# Side-chain swaps in a nanobody against the V-type ATP synthase alpha chain

The target is a portion of the alpha chain of an archaeal V-type ATP synthase. Its site is mostly helical, mixing hydrophobic and charged side chains, with a loop alongside.

Target sequence: MGSDALPEDQQLTLEVARMIREYFLQQNAYHEVDTFCPMDKQFKLLKSIMSWGDKAHNALDGGAPIEDIMKLKSKDDLAKVKYEKEFDTALGVILKTMEDEFAKLRGK

The binder is a nanobody, numbered sequentially along its chain.

Starting sequence: EVQLVESGGGTVQPGGSLRLSCEVSGTSVDDLFVGWDRQAPGKQRELVATINFKGNTSYADSVKGRFAISRDKDKNTVYLEMNNLKPEDTAVYYCDIILLREGGGGYGSSWGQGTQVTVSS

Structure prediction before any mutation:
């Protein structure tokens, strides 16, 4: 395509980087390291965003439209999970949603 | 282009130690938020250790107290020191970019081949 848009795989890589910066880094501002409990929560969140990124790249490689990947509910849910009172339960639901969503995209 | 190359794997007995190396080219190691991941046969890839731009570290519960991530600016290398190794630590270990300090790239933009760690009795 002769557009000046980035290749879709690069667009996705940039979006995952934005998610890590905004969902994870802004939360802790790199100075959360003085607490014992929040480190587990932060590690799980980072791991989950990275897992979303892996699944998203696999879906793109499999032919899923990038706009469908960008609209997934799990992507938005990851942005908000840090505010949940029951973090582990909420994250578990998000991870299940994520699995179902990407399985559905593979069917296309 | 930023490249990460893993090395230092091998076979050790339970209780043994290894140090993995992740040699960085194309940028300074100080400009990377880096993670070590591992993947055992038949299992999903697992994040085990991270080191951020400020040098702060984090670890999965399964390796906490046994593994230590660090970096050496002079050698432009990230290390994973693994002590008191257990059979369940057997996996291919990968060094991954989580973020670049500047620019838009990051996770998913560079993939190493990994280095095999085998802990066998």
């Amino acid at each position: 395509m002769g557009s000046d848009a980035l290749p879709e795989d690069q667009q996705l890589t940039l979006e995952v980087a934005r998610m890590i910066r905004e969902y994870f880094l802004q939360q802790n501002a790199y100075h959360e390291v003085d607490t014992f409990c929040p480190m587990d929560k932060q590690f799980k969140l980072l791991k989950s965003i990275m897992s979303w990124g892996d699944k998203a790249h696999n879906a793109l490689d499999g032919g899923a439209p990038i706009e469908d990947i960008m609209k997934l509910k799990s992507k938005d849910d990851l942005a908000k999970v840090k505010y949940e009172k029951e973090f582990d339960t909420a994250l578990g639901v998000i991870l299940k949603t994520m699995e179902d969503e990407f399985a559905k995209l593979r069917g296309k | 282009e930023v490249q990460l190359v893993e090395s230092g794997g091998g076979t050790v007995q339970p209780g043994g130690s290894l140090r993995l190396s992740c040699e960085v080219s194309g940028t300074s190691v100080d400009d990377l938020f880096v993670g070590w991941d591992r993947q055992a046969p038949g299992k999903q890839r697992e994040l085990v250790a991270t080191i951020n731009f400020k040098g702060n570290t984090s670890y999965a519960d399964s390796v906490k107290g046994r593994f230590a991530i660090s970096r050496d600016k002079d050698k432009n290398t990230v290390y994973l020191e693994m002590n008191n190794l257990k059979p369940e630590d057997t996996a291919v270990y990968y060094c991954d970019i989580i973020l670049l300090r500047e620019g838009g790239g990051g996770y998913g933009s560079s993939w190493g081949q990994g280095t095999q760690v085998t802990v066998s009795s």

All structures and binding effects described here are computed predictions, not measurements.

At the start, binder Phe33 in CDR1 and framework Leu47 and Ala60 rest against the target's Phe24, Phe43, Leu46 and neighbors, while the CDR3 loop reaches from target Ala17 and Arg21 across to Met50 and Asp54. Each candidate is built on, and compared with, the working design, the best one so far. Swapped residues always belong to the binder, and the residues they touch to the target.

1. In CDR3, Arg101 changes to Glu and Gly104 to Met. The arginine grazes target Arg21, and the glycine brushes Thr13, Leu14 and Ala17. Should the binder carry both swaps, its predicted affinity will fall sharply. No reliable pose emerges, and the candidate is dropped. Methionine may crowd the helix or restrict the loop, though the charge reversal could also matter.

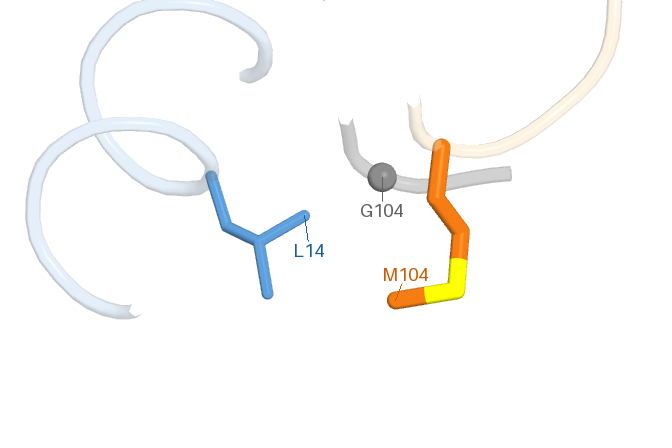
Gly104 to Met beside target Leu14, with old side chains gray, new ones orange and target residues blue. Only one of the repeated predictions is pictured each time, with dashes for its possible hydrogen bonds; the text follows the consensus of the predictions, so the two can differ.

2. Lys54 to Val in CDR2 accompanies Gly105 to Asp in CDR3. The lysine has no steady partner, while the glycine skims target Thr13, Leu14, Ala17 and Arg21. Seemingly, this variant's computed affinity is far lower than the working design's. It has no dependable pose and is discarded. Aspartate may be costly to bury against a partly hydrophobic surface.

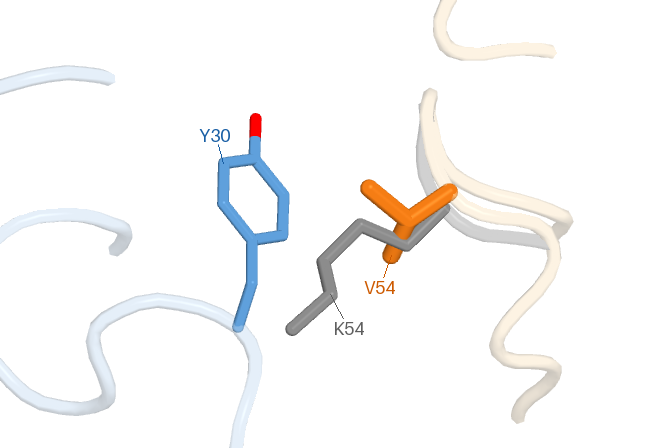
Lys54 to Val near target Tyr30, overlaid on the earlier pose.

3. The CDR3 swaps are Tyr107 to His and Ser109 to Arg. The tyrosine lies against target Met50 and hydrogen-bonds to Asp54; the serine just reaches Thr13. Predicted affinity rises, and this candidate becomes the working design. His107 keeps both contacts and adds a hydrogen bond to the Met50 backbone, while Arg109 finds no lasting partner. The compact polar ring plausibly fits better, although the swaps are not tested separately.

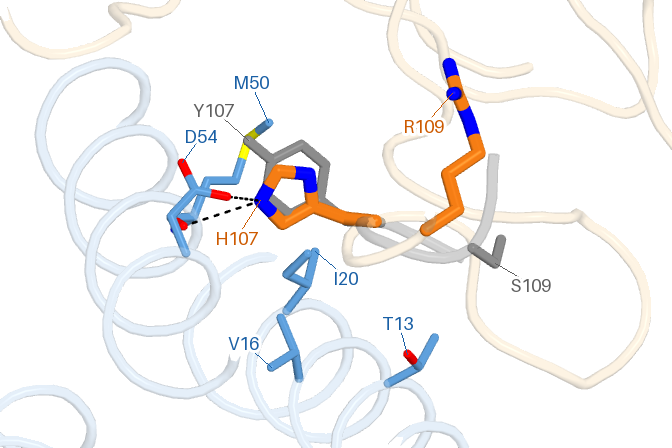
Tyr107 to His and Ser109 to Arg, with target Thr13, Met50 and Asp54.

4. Ile98 to Val and His107 to Leu both fall in CDR3. The isoleucine nestles against target Ile20, Leu46 and Met50, and the histidine bonds to Met50 and Asp54. Versus the working design, this pair is predicted to bind much worse. The model cannot place it confidently, and it is set aside. Valine is one carbon shorter and leucine's side chain cannot hydrogen-bond, so two anchors may weaken together.

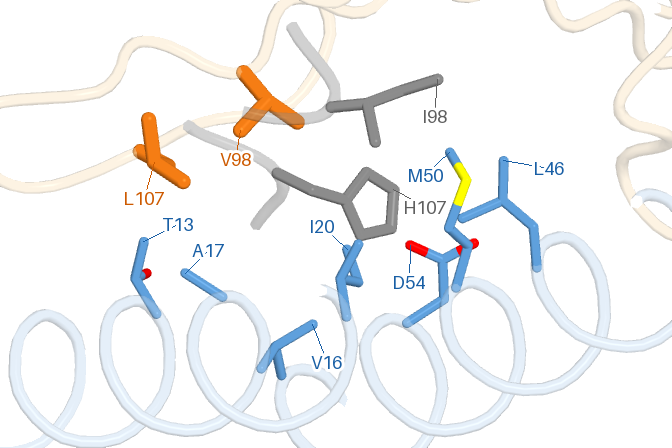
Ile98 to Val and His107 to Leu near target Ile20, Leu46, Met50 and Asp54, overlaid on the earlier pose.

5. Asn52 to Met in CDR2 joins Leu100 to Tyr and Arg109 to Asp in CDR3. The asparagine grazes target Asp34, the leucine's backbone bonds to Arg21, and the arginine has no steady contact. This sequence is predicted to bind more tightly and becomes the working design. Met52 lightly touches Phe24, Leu25 and Asn28, Tyr100 retains the backbone bond, and Asp109 brushes Thr13. Methionine may suit its hydrophobic neighbors, but these faint contacts do not establish which swap helps.

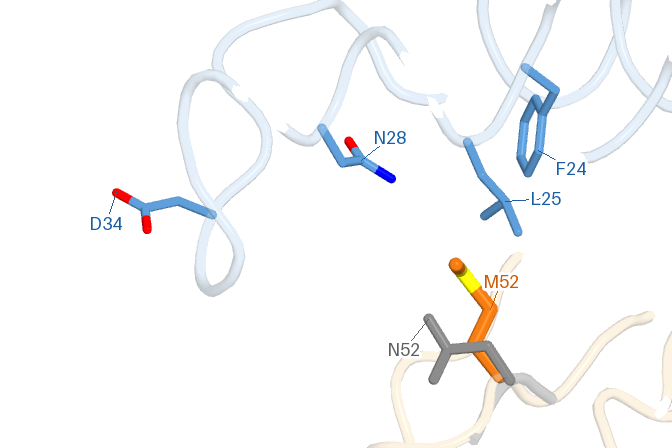
Asn52 to Met among target Phe24, Leu25, Asn28 and Asp34.

6. This candidate combines Ile98 to Val, His107 to Leu and Gly108 to Leu. Ile98 sits on target Ile20, Leu46 and Met50, His107 engages Met50 and Asp54, and Gly108 skims Thr13 and His57. Should the binder carry all three, its expected affinity will drop steeply. With no trustworthy pose, it is dropped. The added leucine apparently cannot make up for the pair from candidate 4.

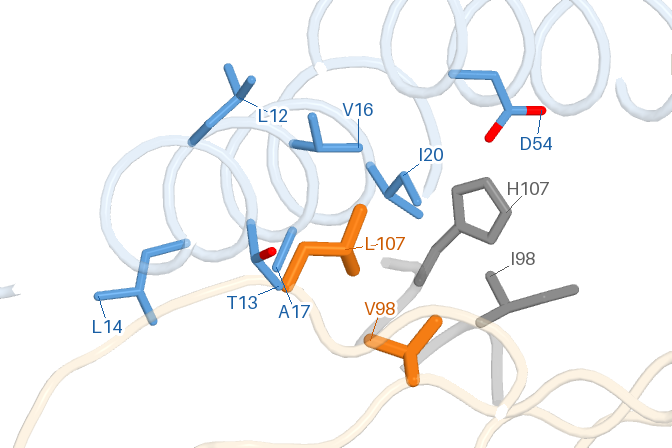
His107 to Leu and Ile98 to Val near target Ile20 and Asp54, overlaid on the earlier pose.

7. Lys54 changes to Tyr and Asp109 to His. In the present working design, the lysine forms a salt bridge with target Glu32, and the aspartate grazes Thr13. The variant's modelled affinity appears far lower. Its pose is uncertain, and neither swap is kept. Neutral tyrosine cannot supply the salt bridge, which may explain part of the loss.

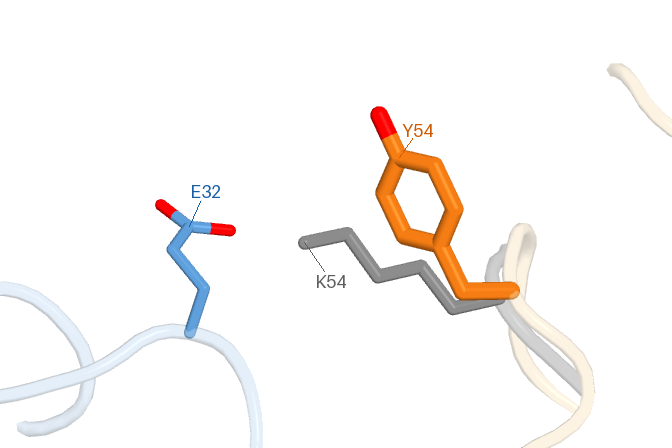
Lys54 to Tyr beside target Glu32, overlaid on the earlier pose.

8. Ile98 to Thr is paired with Gly103 to Ser in CDR3. The isoleucine contacts target Ile20, Leu46 and Met50, and the glycine only brushes Arg21. Predicted affinity sinks far below the working design's. No convincing pose is found, and the pair is discarded. Threonine probably suits this patch poorly, offering less bulk and a hydroxyl among hydrophobic neighbors.

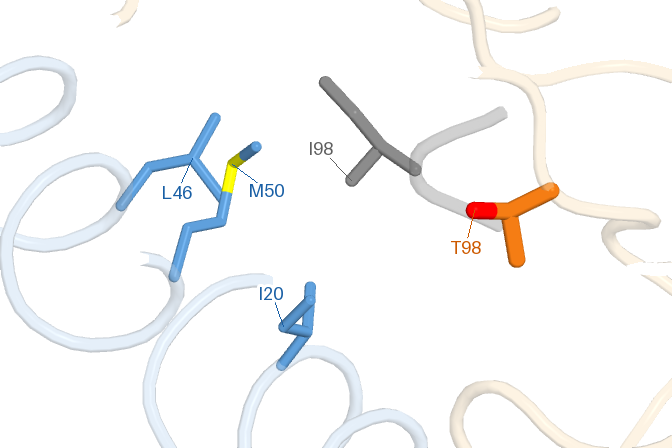
Ile98 to Thr with target Ile20, Leu46 and Met50, overlaid on the earlier pose.

9. Two neighbors change, Ile98 to Val and Leu99 to Val. Between them they cover target Ala17, Ile20, Arg21, Leu25, Leu46 and Met50. Versus the working design, the variant is computed to bind much worse and is dropped. Val98 reaches only Ile20, and Val99 only Arg21. Both remain hydrophobic, which suggests that length matters as well as chemistry.

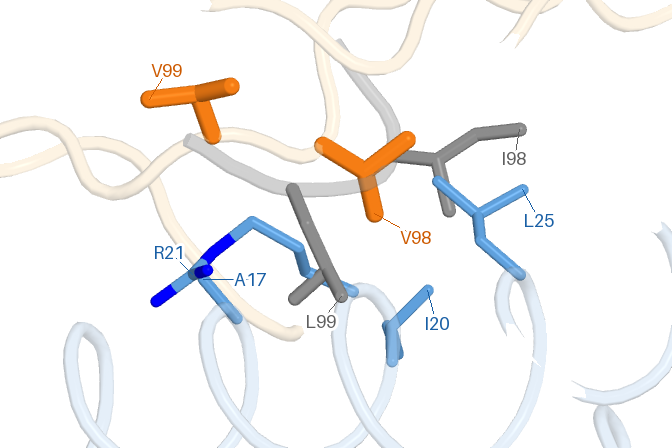
Ile98 to Val and Leu99 to Val with target Ala17, Ile20, Arg21 and Leu25, the old binder overlaid on the new pose.

10. Leu99 to Gln comes with Gly105 to Asp. The leucine rests on target Ala17, Ile20, Arg21 and Leu25, and the glycine skims Thr13, Leu14 and Ala17. This sequence is predicted to bind far more loosely. It lacks a reliable pose and is set aside. Both swaps bring polar groups to a largely hydrophobic helix face, where shedding water is probably costly.

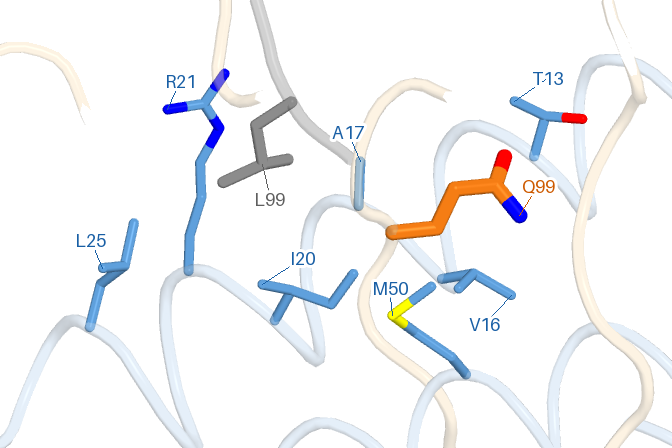
Leu99 to Gln with target Ala17, Ile20, Arg21 and Leu25, overlaid on the earlier pose.

11. In CDR2, Lys54 changes to Arg and Thr57 to Asp. The lysine pairs with target Glu32, and the threonine just touches Met39. Should the binder carry these swaps, its predicted affinity will plunge. The model finds no secure placement, and neither is kept. Arginine preserves the positive charge, so its different shape or the new aspartate may be responsible; the contacts do not settle it.

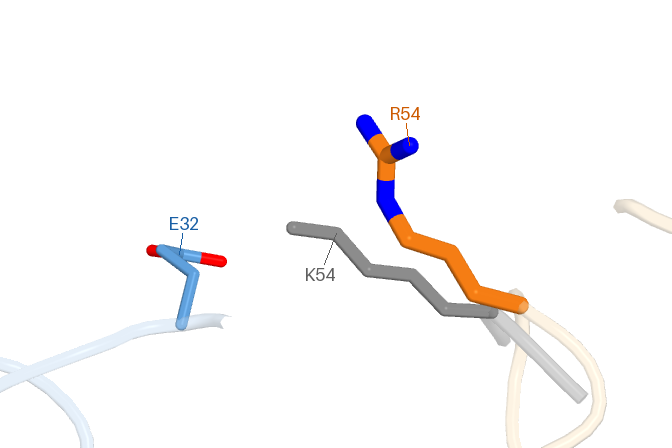
Lys54 to Arg beside target Glu32, overlaid on the earlier pose.

12. The swaps are Tyr59 to Arg in CDR2, Gly103 to Leu and His107 to Phe. Tyr59 grazes target Phe43, Gly103 grazes Arg21, and His107 engages Met50 and Asp54. Seemingly, computed affinity is much lower than the working design's. The candidate has no dependable pose and is discarded. Phenylalanine keeps a ring but cannot bond to Asp54, one possible cause among three changes.

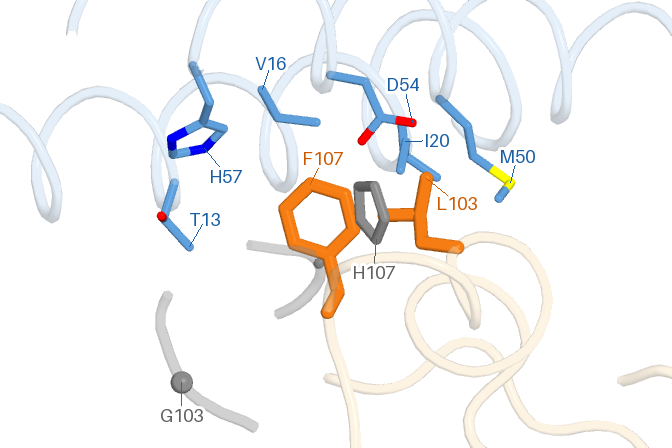
His107 to Phe and Gly103 to Leu, with target Met50, Asp54 and His57.

13. Lys54 to Arg now accompanies Ile98 to Tyr. The lysine bridges to target Glu32, and the isoleucine lies against Ile20, Leu46 and Met50. Predicted affinity sinks well below the working design's. No credible pose results, and the pair is dropped. Tyrosine may be too bulky for this patch, though Arg54 also appears in candidate 11 and could contribute.

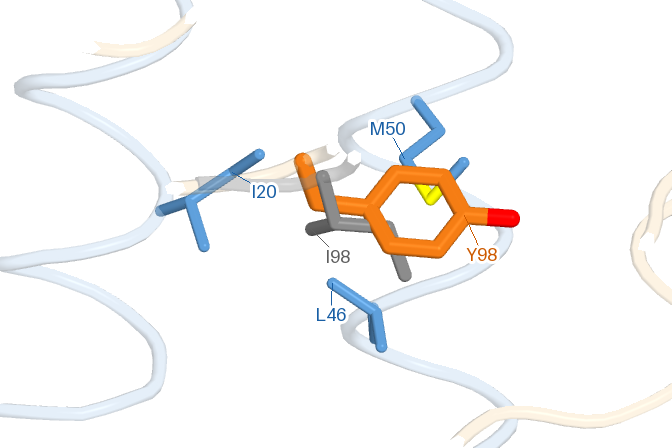
Ile98 to Tyr with target Ile20, Leu46 and Met50, overlaid on the earlier pose.

14. Asn56 to Tyr in CDR2 joins Leu99 to Glu and Gly105 to Ser. Asn56 brushes target Val33, Leu99 covers Ala17, Ile20, Arg21 and Leu25, and Gly105 skims the same helix. Versus the working design, this trio is expected to bind far worse. Its pose is unresolved, and it is set aside. Glutamate could in principle pair with Arg21, but probably sacrifices too much hydrophobic contact.

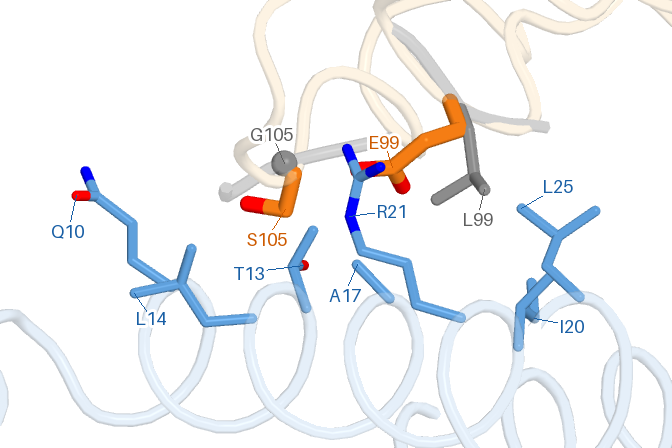
Leu99 to Glu and Gly105 to Ser near target Leu14, Ala17, Ile20 and Arg21, overlaid on the earlier pose.

15. This candidate carries Met52 to Asn, Gly106 to Leu and His107 to Leu. Met52 lightly touches target Phe24, Leu25 and Asn28, Gly106 grazes Thr13, and His107 engages Met50 and Asp54. It is predicted to bind much more loosely and is dropped. Asn52 only brushes Leu25, and Leu107 has no steady partner. Leu106 meets Val16, while binder Thr50 and Ser58 gain target Leu46 and Phe43 respectively, but binder Ile98 loses Ile20. The binder seems to shift, trading established contacts for less useful ones.

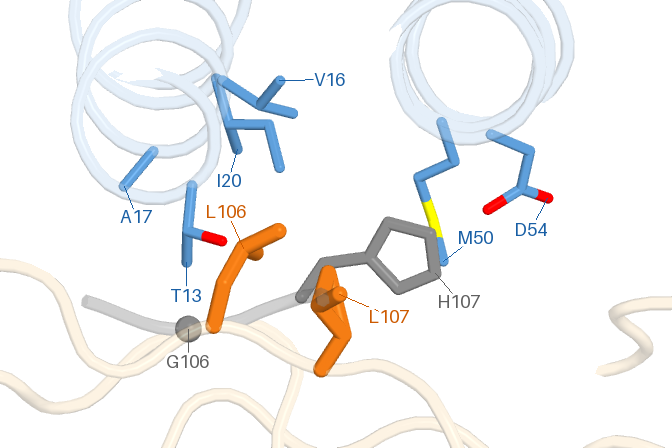
His107 to Leu and Gly106 to Leu, with target Val16, Ile20, Met50 and Asp54.

16. Leu99 changes to Ala and Tyr100 to Ser. The leucine spans target Ala17, Ile20, Arg21 and Leu25, and the tyrosine's backbone bonds to Arg21. Should the binder carry both, its computed affinity will fall steeply. No firm pose emerges, and both are discarded. Serine could still make a backbone bond, so lost packing at position 99 is the likelier cause.

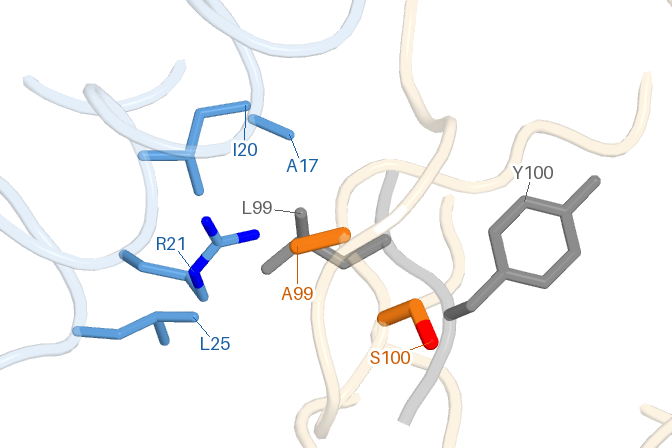
Leu99 to Ala and Tyr100 to Ser, with target Ala17, Ile20, Arg21 and Leu25.

17. His107 to Leu is paired with Asp109 to Ser. The histidine rests on target Met50 and bonds to Asp54, and the aspartate grazes Thr13. The variant's modelled affinity appears far lower, so it is not kept. Leu107 still meets Met50 but loses the Asp54 bond, Ser109 has no lasting contact, and binder Ser58 gains target Phe43. Since position 109 contributes little contact, the missing hydrogen bond is the likelier explanation.

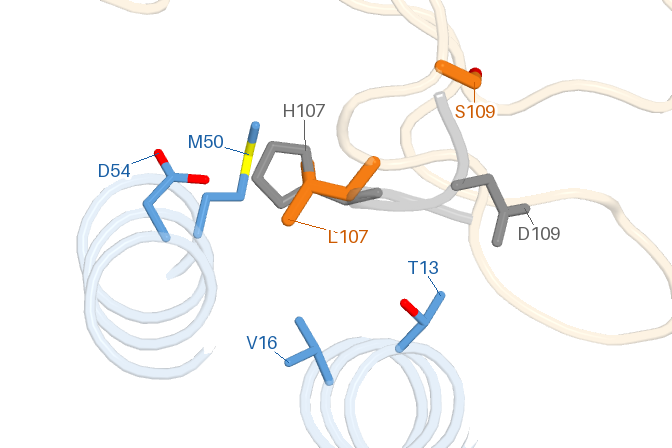
His107 to Leu and Asp109 to Ser, with target Thr13, Met50 and Asp54.

18. Phe33 to Met accompanies Gly104 to Arg and Gly105 to Glu. The phenylalanine lies against target Phe24 and Leu46, and the glycines skim the helix around Leu14 and Ala17. Predicted affinity drops far beneath the working design's. Without a reliable pose, the candidate is set aside. Losing the aromatic ring may loosen packing, and long charged side chains may crowd the helix.

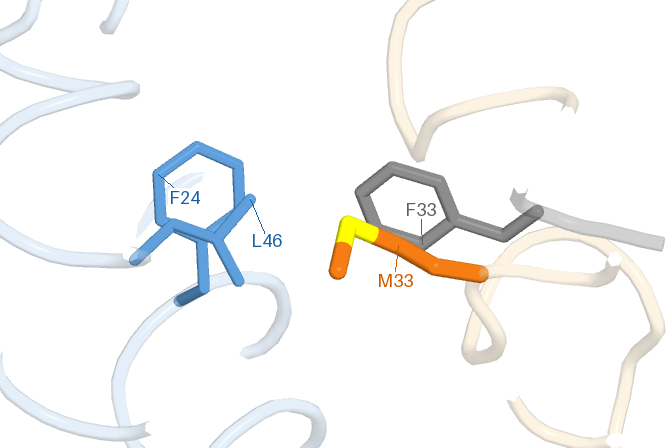
Phe33 to Met with target Phe24 and Leu46.

19. The CDR3 swaps are Asp96 to Gln, Ile98 to Val and Asp109 to Ser. The aspartates graze target Met50 and Thr13 respectively, and the isoleucine contacts Ile20, Leu46 and Met50. Versus the working design, this combination is predicted to bind much worse. It has no convincing pose and is dropped. Valine's shorter reach is again a plausible cause, though it is never tested alone.

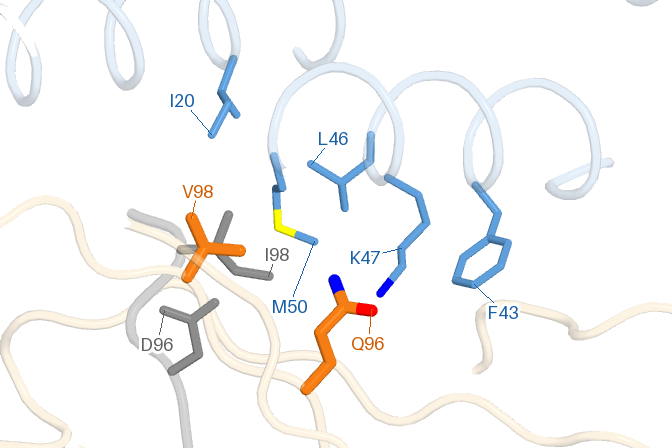
Ile98 to Val and Asp96 to Gln, with target Ile20, Leu46 and Met50.

The best design overall is candidate 5, which differs from the start by Asn52 to Met, Leu100 to Tyr, Tyr107 to His and Ser109 to Asp. It is predicted to bind better than the start, with moderate confidence in its interface.

Final sequence: EVQLVESGGGTVQPGGSLRLSCEVSGTSVDDLFVGWDRQAPGKQRELVATIMFKGNTSYADSVKGRFAISRDKDKNTVYLEMNNLKPEDTAVYYCDIILYREGGGGHGDSWGQGTQVTVSS

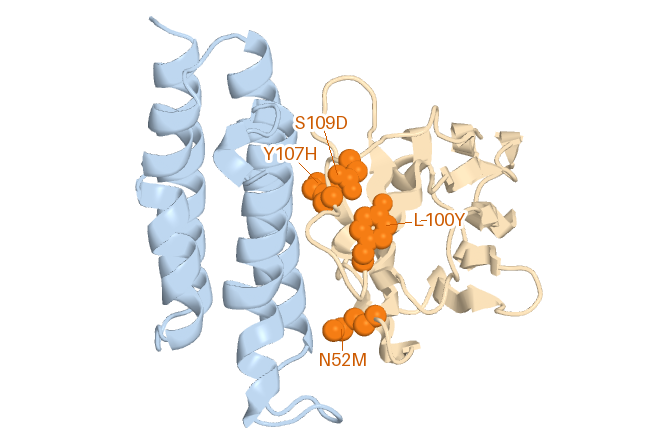
The final complex, with the target pale blue, the binder pale orange and side chains that differ from the start shown as orange spheres.

The predictions favor a hydrophobic center with polar contacts around it. Binder Ile98 covers target Ile20, Leu46 and Met50, and binder Leu99 covers Ala17, Ile20, Arg21 and Leu25; both appear to need aliphatic side chains of about this size. Binder Phe33 adds a ring against target Phe24 and Leu46, while framework Leu47 and Ala60, neither of them varied, rest on target Phe43.

Around this center, binder position 107 favors a ring that can both lie on target Met50 and hydrogen-bond to Asp54, with histidine in the best design. The backbone at binder position 100 bonds to target Arg21, and binder Lys54 and Glu46 pair with target Glu32 and Lys47 respectively.

Because swaps always come in groups, single-position preferences remain inferences. With that limit, the predictions argue against shorter or polar side chains at binder positions 98 and 99, purely hydrophobic ones at 107, replacing Lys54, and adding side chains to the CDR3 glycines.